# Mutating a minibinder against a TusA-related sulfurtransferase

An isoleucine sits on a helix of this TusA-related sulfurtransferase from Bacillota, offering a greasy foothold among tyrosines and glutamates. A 73-residue minibinder was modelled with two helices closing around it.

Target sequence: MNQNIKIARTLDLQGEACPYPPIYTIEELNDMEPGEVLEVIVDHPPSLTNVPEEVVRNGHTVLGEPVRNGAVFHLYFQVAEK

Starting binder: SAEIRRRMERILRRYSMLERARERTMRRFARAMAASGGRAGESEYSRRMREYVRMLDRAMAALEEEYRRLAAL

This is the structural model for those sequences.
């Protein structure tokens, strides 16, 4: 994954558990402009699977693999064209 | 108490967010149905959207119950 991608917003979801991380992520992406990149920070292991799955289901793009930073993971998503 | 009231206010904000998410999802699905002449209703896309709406509805139901419990205190 290209680590020089411009991040338009960062959504900190540490402490959030099922079902909120996917929901908060989708709603943030839908409030952003096409092509913009959202960084999402999660610390709940099921979110590593559930958040990307819901992002794709809602028509947005997953950028690369999760990036681990200690106890948290950083996820990257790109807003689809409308 | 002030703590209970703050928890109830957070529930209302989450409920409102879920209602908006549900409404937006239903509008996206309706547009897909119109654009496809109804074919979107039989697609994997439709299945996924219905699953998302069910997730929203379950979360809303859980918030309604928690709100009722707190209101009874």
């Amino acid at each position: 994954m290209n680590q020089n991608i411009k991040i338009a917003r960062t959504l900190d979801l540490q402490g959030e558990a099922c079902p909120y991380p996917p929901i908060y992520t989708i709603e943030e992406l839908n409030d952003m402009e096409p092509g913009e990149v959202l960084e999402v920070i999660v610390d709940h292991p099921p979110s590593l699977t559930n958040v990307p799955e819901e992002v794709v289901r809602n028509g947005h793009t997953v950028l690369g693999e999760p990036v681990r930073n200690g106890a948290v993971f950083h996820l990257y998503f790109q807003v689809a064209e409308k | 108490s002030a703590e209970i009231r703050r928890r109830m206010e957070r529930i209302l904000r989450r409920y409102s967010m879920l209602e908006r998410a549900r409404e937006r999802t239903m509008r996206r699905f309706a547009r897909a149905m119109a654009a496809s002449g109804g074919r979107a209703g039989e697609s994997e896309y439709s299945r996924r959207m219905r699953e998302y709406v069910r997730m929203l509805d379950r979360a809303m139901a859980a918030l309604e119950e928690e709100y009722r419990r707190l209101a009874a205190l």

At the start, binder residues M17, L18, M55 and L56 surrounded that isoleucine, target I23. Binder R14, R24 and E51 formed salt bridges with target E16, E27 and R57, respectively. Every structure and binding effect described here was computed, not measured. A script chose the mutations, applying each set to the running best.

## Y52N and M55T

Binder Y52 lay against target I26 and hydrogen-bonded to E27, while M55 touched target I23 and E54. With both replaced, predicted affinity was lowered relative to the start.

The candidate could not be placed reliably on the target. The shorter, polar side chains probably covered its helix less well.

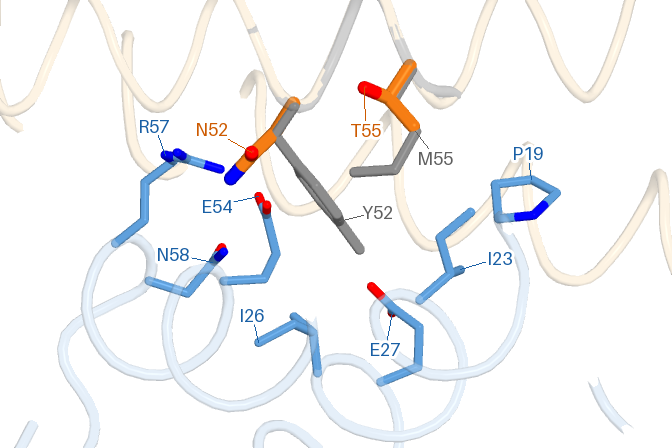
Y52N and M55T overlaid on the earlier pose, with old side chains gray, new ones orange and target residues, including I23, I26, E27 and E54, blue. In every panel, a dashed line is a polar contact in that particular model; the description keeps to bonds found in a majority of the models.

## S16G and E51S

Binder S16 had no stable partner on the target, whereas E51 paired with target R57. Incorporating both mutations was predicted to boost affinity, and they were carried forward.

G16 made no steady contact either, and S51 only grazed target R57. The salt bridge was apparently dispensable, but the contacts do not explain the gain.

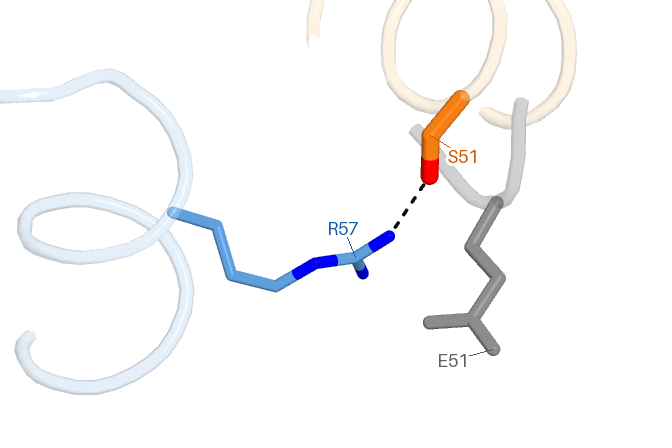
E51S beside target R57.

## L18F, R48V and A59G

Binder L18 rested on target Y20 and I23, R48 lay along target R57 and hydrogen-bonded to its backbone, and A59 brushed target P19 and Y20. The computed call: far worse.

No dependable pose emerged. Valine's side chain cannot hydrogen-bond, phenylalanine may crowd the interface and glycine can loosen a helix, so any could have contributed.

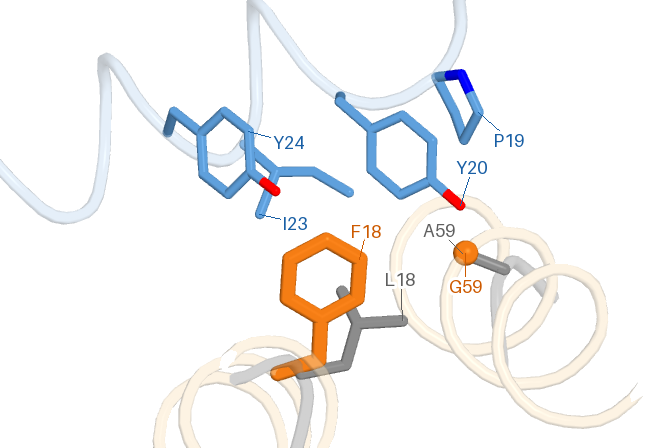
L18F and A59G with target P19, Y20, I23 and Y24.

## R7E and A32L

Neither binder residue touched the target consistently. For this pair, predicted binding was lower.

The replacements made no lasting contact either. Elsewhere, binder R14 gained a hydrogen bond to target Y24, while M17 lost touch with target Y20 and R28 with target N30. The effect was presumably indirect.

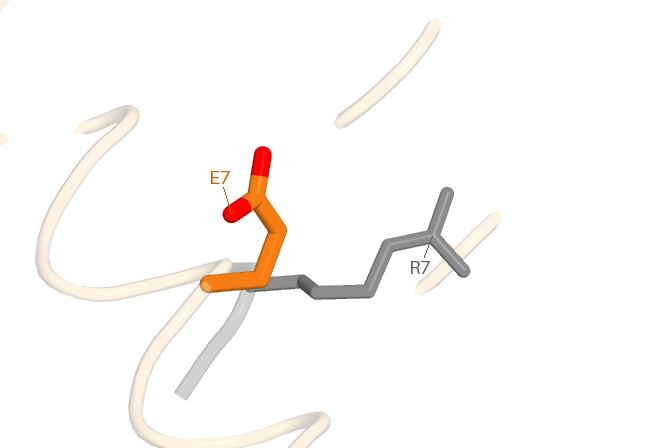
R7E, with no target residue near enough to draw.

## M17F

Binder M17 touched target Y20, I23 and Y24. Phenylalanine rendered the binder more potent in predicted binding, and M17F joined the running best.

F17 settled against target Y24 and E27. Its flat, rigid, nonpolar ring may fit that surface better than flexible methionine does.

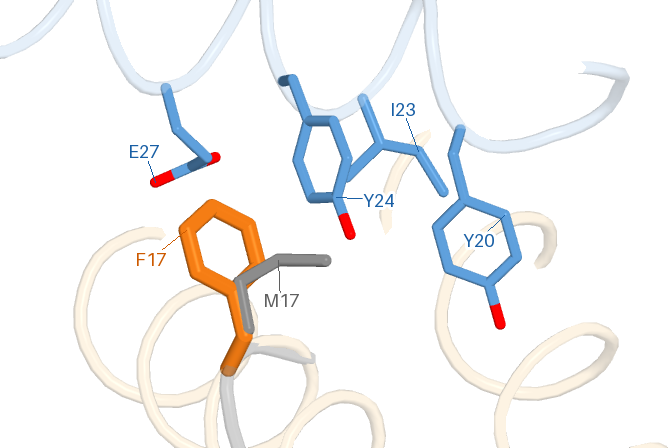
M17F among target Y20, I23, Y24 and E27.

## A21P, R48H and Y52E

Binder A21 sat against target E27, R48 held target R57, and Y52 met target I26 and E27. Relative to the running best, this candidate's modelled affinity was sharply lowered.

Its placement was uncertain. Proline disrupts helices, histidine has less reach than arginine, and a new glutamate could repel target E27.

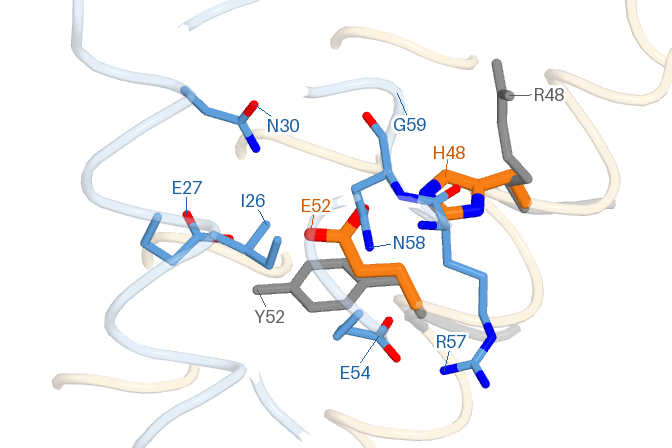
Y52E and R48H overlaid on the earlier pose, near target I26, E27, E54 and R57.

## R14Y, F17H and A59D

Binder R14 paired with target E16 and leaned on Y20, F17 covered target Y24 and E27, and A59 skimmed target P19 and I23. Incorporating these mutations was predicted to reduce affinity greatly.

No convincing complex formed. Removing a salt bridge while putting polar groups near greasy surfaces is a plausible cause.

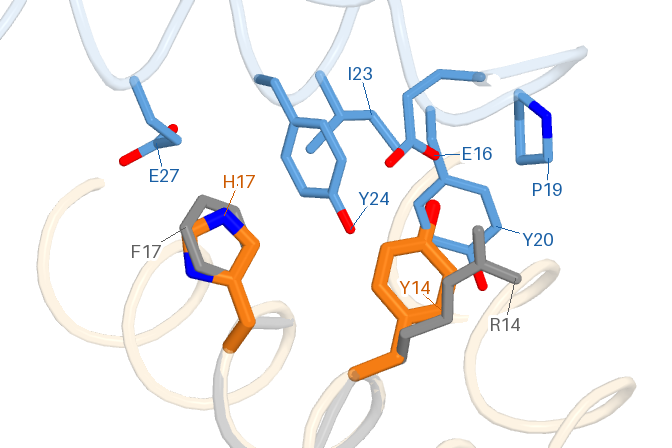
R14Y and F17H overlaid on the earlier pose, near target E16, Y20, Y24 and E27.

## R14I, L56F and L63D

Binder R14 engaged target E16 and Y20, L56 pressed on target I23, and L63 just reached target Y20. The predicted call: far worse.

The binding pose was unresolved. Isoleucine cannot replace arginine's charge, and a bulkier residue 56 may not fit against target I23, though neither change was isolated.

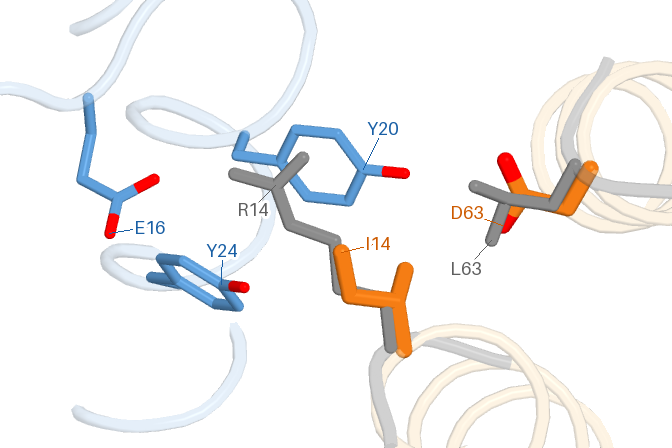
R14I and L63D overlaid on the earlier pose, with target E16, Y20 and Y24.

## F17W, L56F and A59G

Binder F17 lay on target Y24 and E27, L56 met target I23, and A59 grazed target P19 and I23. For this trio, expected binding was much lower.

There was no trustworthy pose to inspect. Two enlarged side chains may have overfilled the interface, with glycine perhaps weakening the second helix.

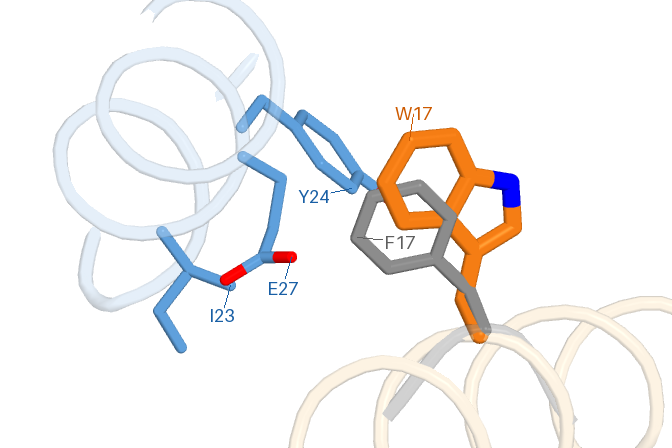
F17W overlaid on the earlier pose, with target I23, Y24 and E27.

## F17K and R28Q

Binder F17 covered target Y24 and E27, and R28 touched target N30. These mutations rendered the binder far less potent in modelled binding.

Lysine might in principle pair with target E27, but no reliable arrangement appeared. Losing the ring is a likely cost, although R28Q could share the blame.

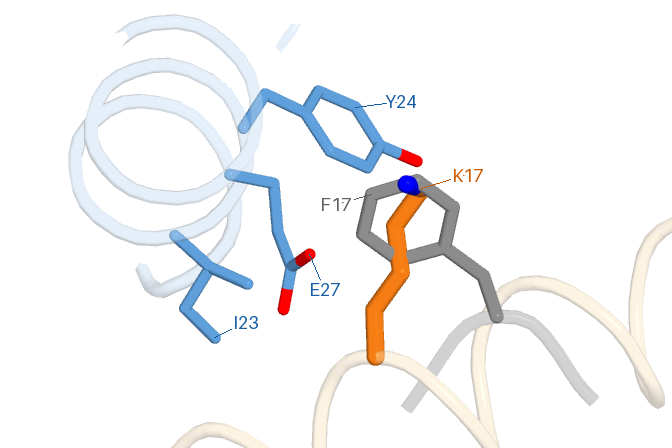
F17K with target I23, Y24 and E27.

## R14W and A21H

Consider replacing binder R14, the partner of target E16 and Y20, together with A21, tucked against target E27. Predicted affinity fell far below that of the running best.

The candidate found no clear pose. Tryptophan forfeits the salt bridge, and histidine may need more room than alanine's spot offers.

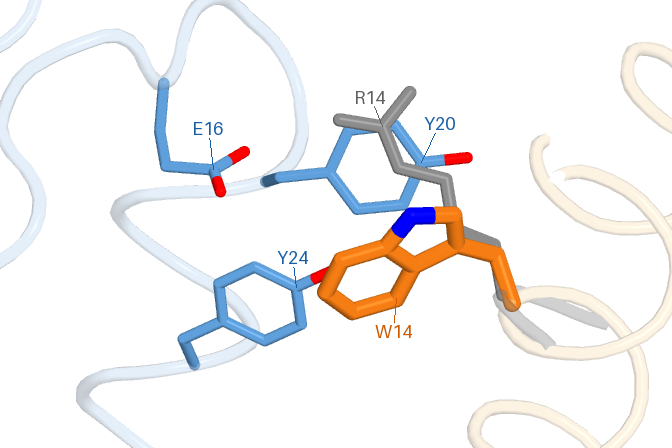
R14W overlaid on the earlier pose, with target E16, Y20 and Y24.

## R7E, E44P and R48N

Binder R7 and E44 had no consistent target contacts, while R48 touched target R57 and hydrogen-bonded to its backbone. Incorporating all three mutations was predicted to boost affinity, making this the running best.

N48 kept both interactions with a shorter side chain. Binder R14 gained a hydrogen bond to target Y24, M49 met target N58, and Y52 reached target I23. Removing a positive charge beside target R57 may have helped, but no single mutation can be credited. R7E had also appeared in a rejected candidate.

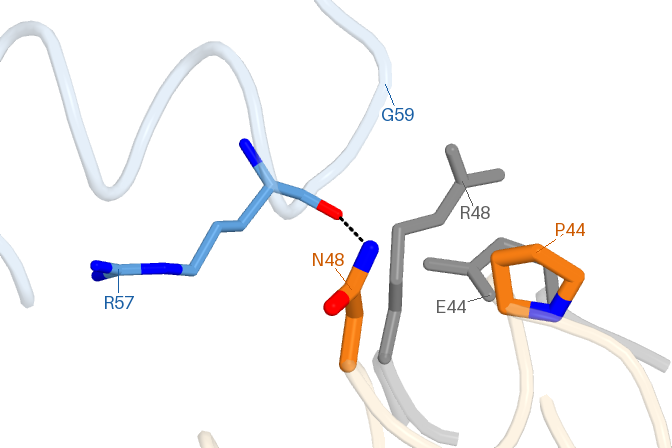
R48N and E44P with target R57 and G59.

## L18M, Y52L and A59N

Binder Y52 now touched target I23, I26 and E54, and hydrogen-bonded to E27 and the I23 backbone. Binder L18 rested on target Y20 and I23, and A59 brushed those two and P19. The computed call for replacing all three: far worse.

No pose was credible. Leucine cannot supply tyrosine's hydrogen bonds, which makes Y52L a reasonable suspect.

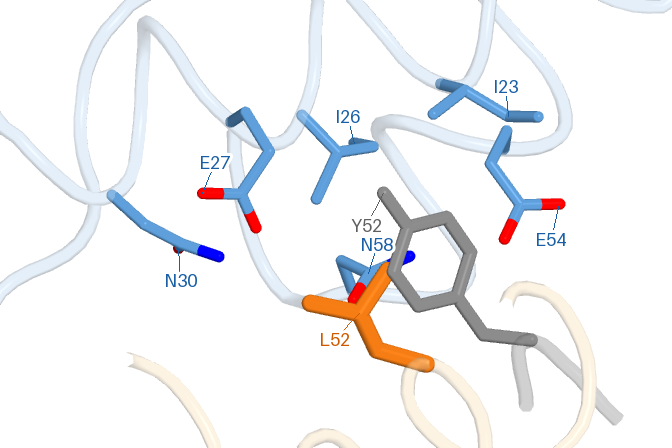
Y52L near target I23, I26, E27 and E54.

## F17Y, Y52L and L56I

Binder F17 met target Y24 and E27, Y52 spanned target I23, I26, E27 and E54, and L56 leaned on target I23. For this combination, predicted binding was much lower.

Y17 retained only target Y24, L52 kept only target I26, and I56 scarcely reached target I23. Binder N48 slipped from target R57 to N58, which binder M49 no longer touched. Binder R28 gained a salt bridge to target E27, apparently too little to offset the thinner packing and lost hydrogen bonds.

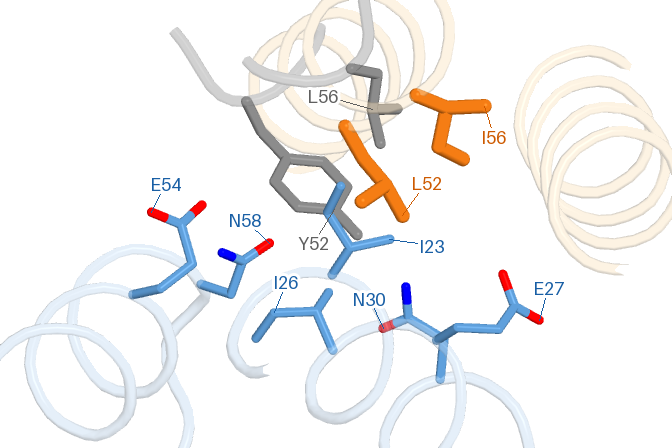
Y52L and L56I near target I23, I26, E27 and E54.

## Y52I

Binder Y52 combined broad packing with hydrogen bonds to target E27 and the I23 backbone. Y52I alone rendered the binder far less potent in predicted binding.

The candidate could not be positioned with confidence. Hydrophobicity seems insufficient here without tyrosine's long ring and hydroxyl.

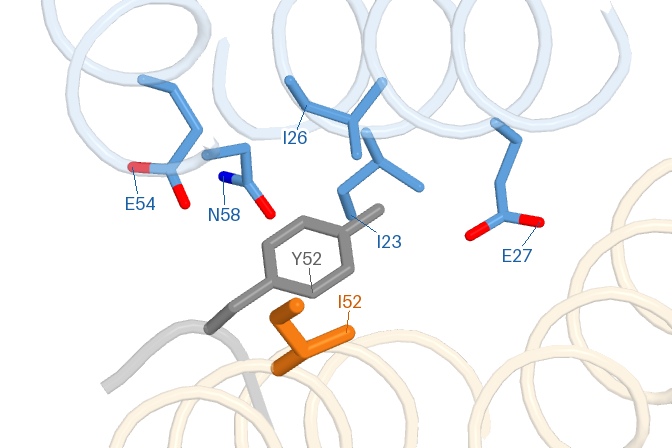
Y52I with target I23, I26, E27, E54 and N58.

## F17L

Consider leucine in place of binder F17, which lay across target Y24 and E27. Relative to the running best, computed affinity was greatly lowered.

L17 touched target Y24 but lost E27. A smaller, branched side chain probably cannot span the surface that phenylalanine covered.

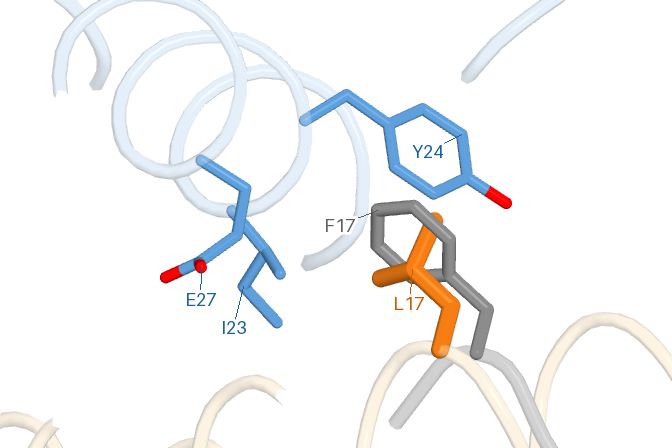
F17L with target I23, Y24 and E27.

## N48W

Binder N48 nestled against target R57 and hydrogen-bonded to its backbone. Incorporating tryptophan was predicted to reduce affinity steeply.

W48 touched target R57 and N58 but lacked the hydrogen bond that both arginine and asparagine had made. Binder M49 also lost target N58, and Y52 lost target E54, suggesting that the large ring disturbed its neighbours.

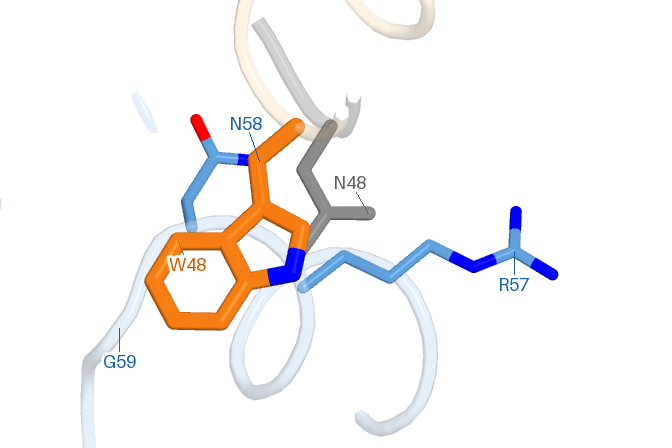
N48W with target R57, N58 and G59.

## What this target wants

The overall best carried R7E, S16G, M17F, E44P, R48N and E51S. It was predicted to bind far better than the start, with a confidently modelled interface.

Final binder: SAEIRREMERILRRYGFLERARERTMRRFARAMAASGGRAGESPYSRNMRSYVRMLDRAMAALEEEYRRLAAL

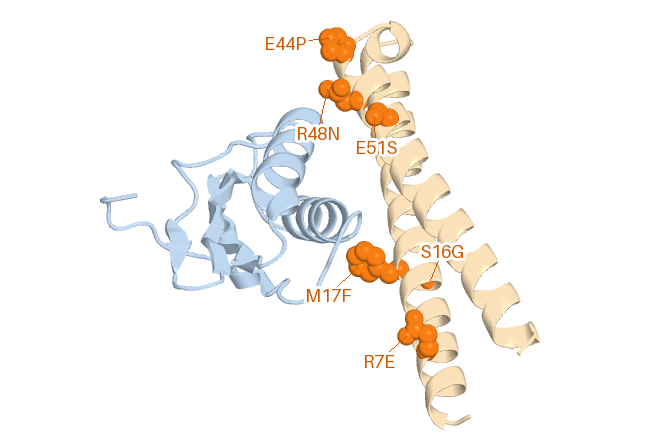
The final complex, with the target pale blue, the binder pale orange and side chains that differ from the start as orange spheres.

The predictions most clearly favor phenylalanine at binder position 17, across target Y24 and E27, and tyrosine at 52, packing and hydrogen-bonding along the same target helix. At 48, they favor a side chain that can hydrogen-bond to the backbone of target R57, as asparagine did. Leucine at 17, isoleucine at 52 and tryptophan at 48 each carried a large predicted cost alone.

The remaining preferences are less certain because those mutations came in groups. The predictions favor keeping binder L18, M55 and L56 around target I23, a small residue at 21, and arginine at 14 opposite target E16, whereas the salt bridge from 51 appeared expendable. They argue against adding bulk or charge to the hydrophobic centre, or giving up the hydrogen bonds to the target's backbone.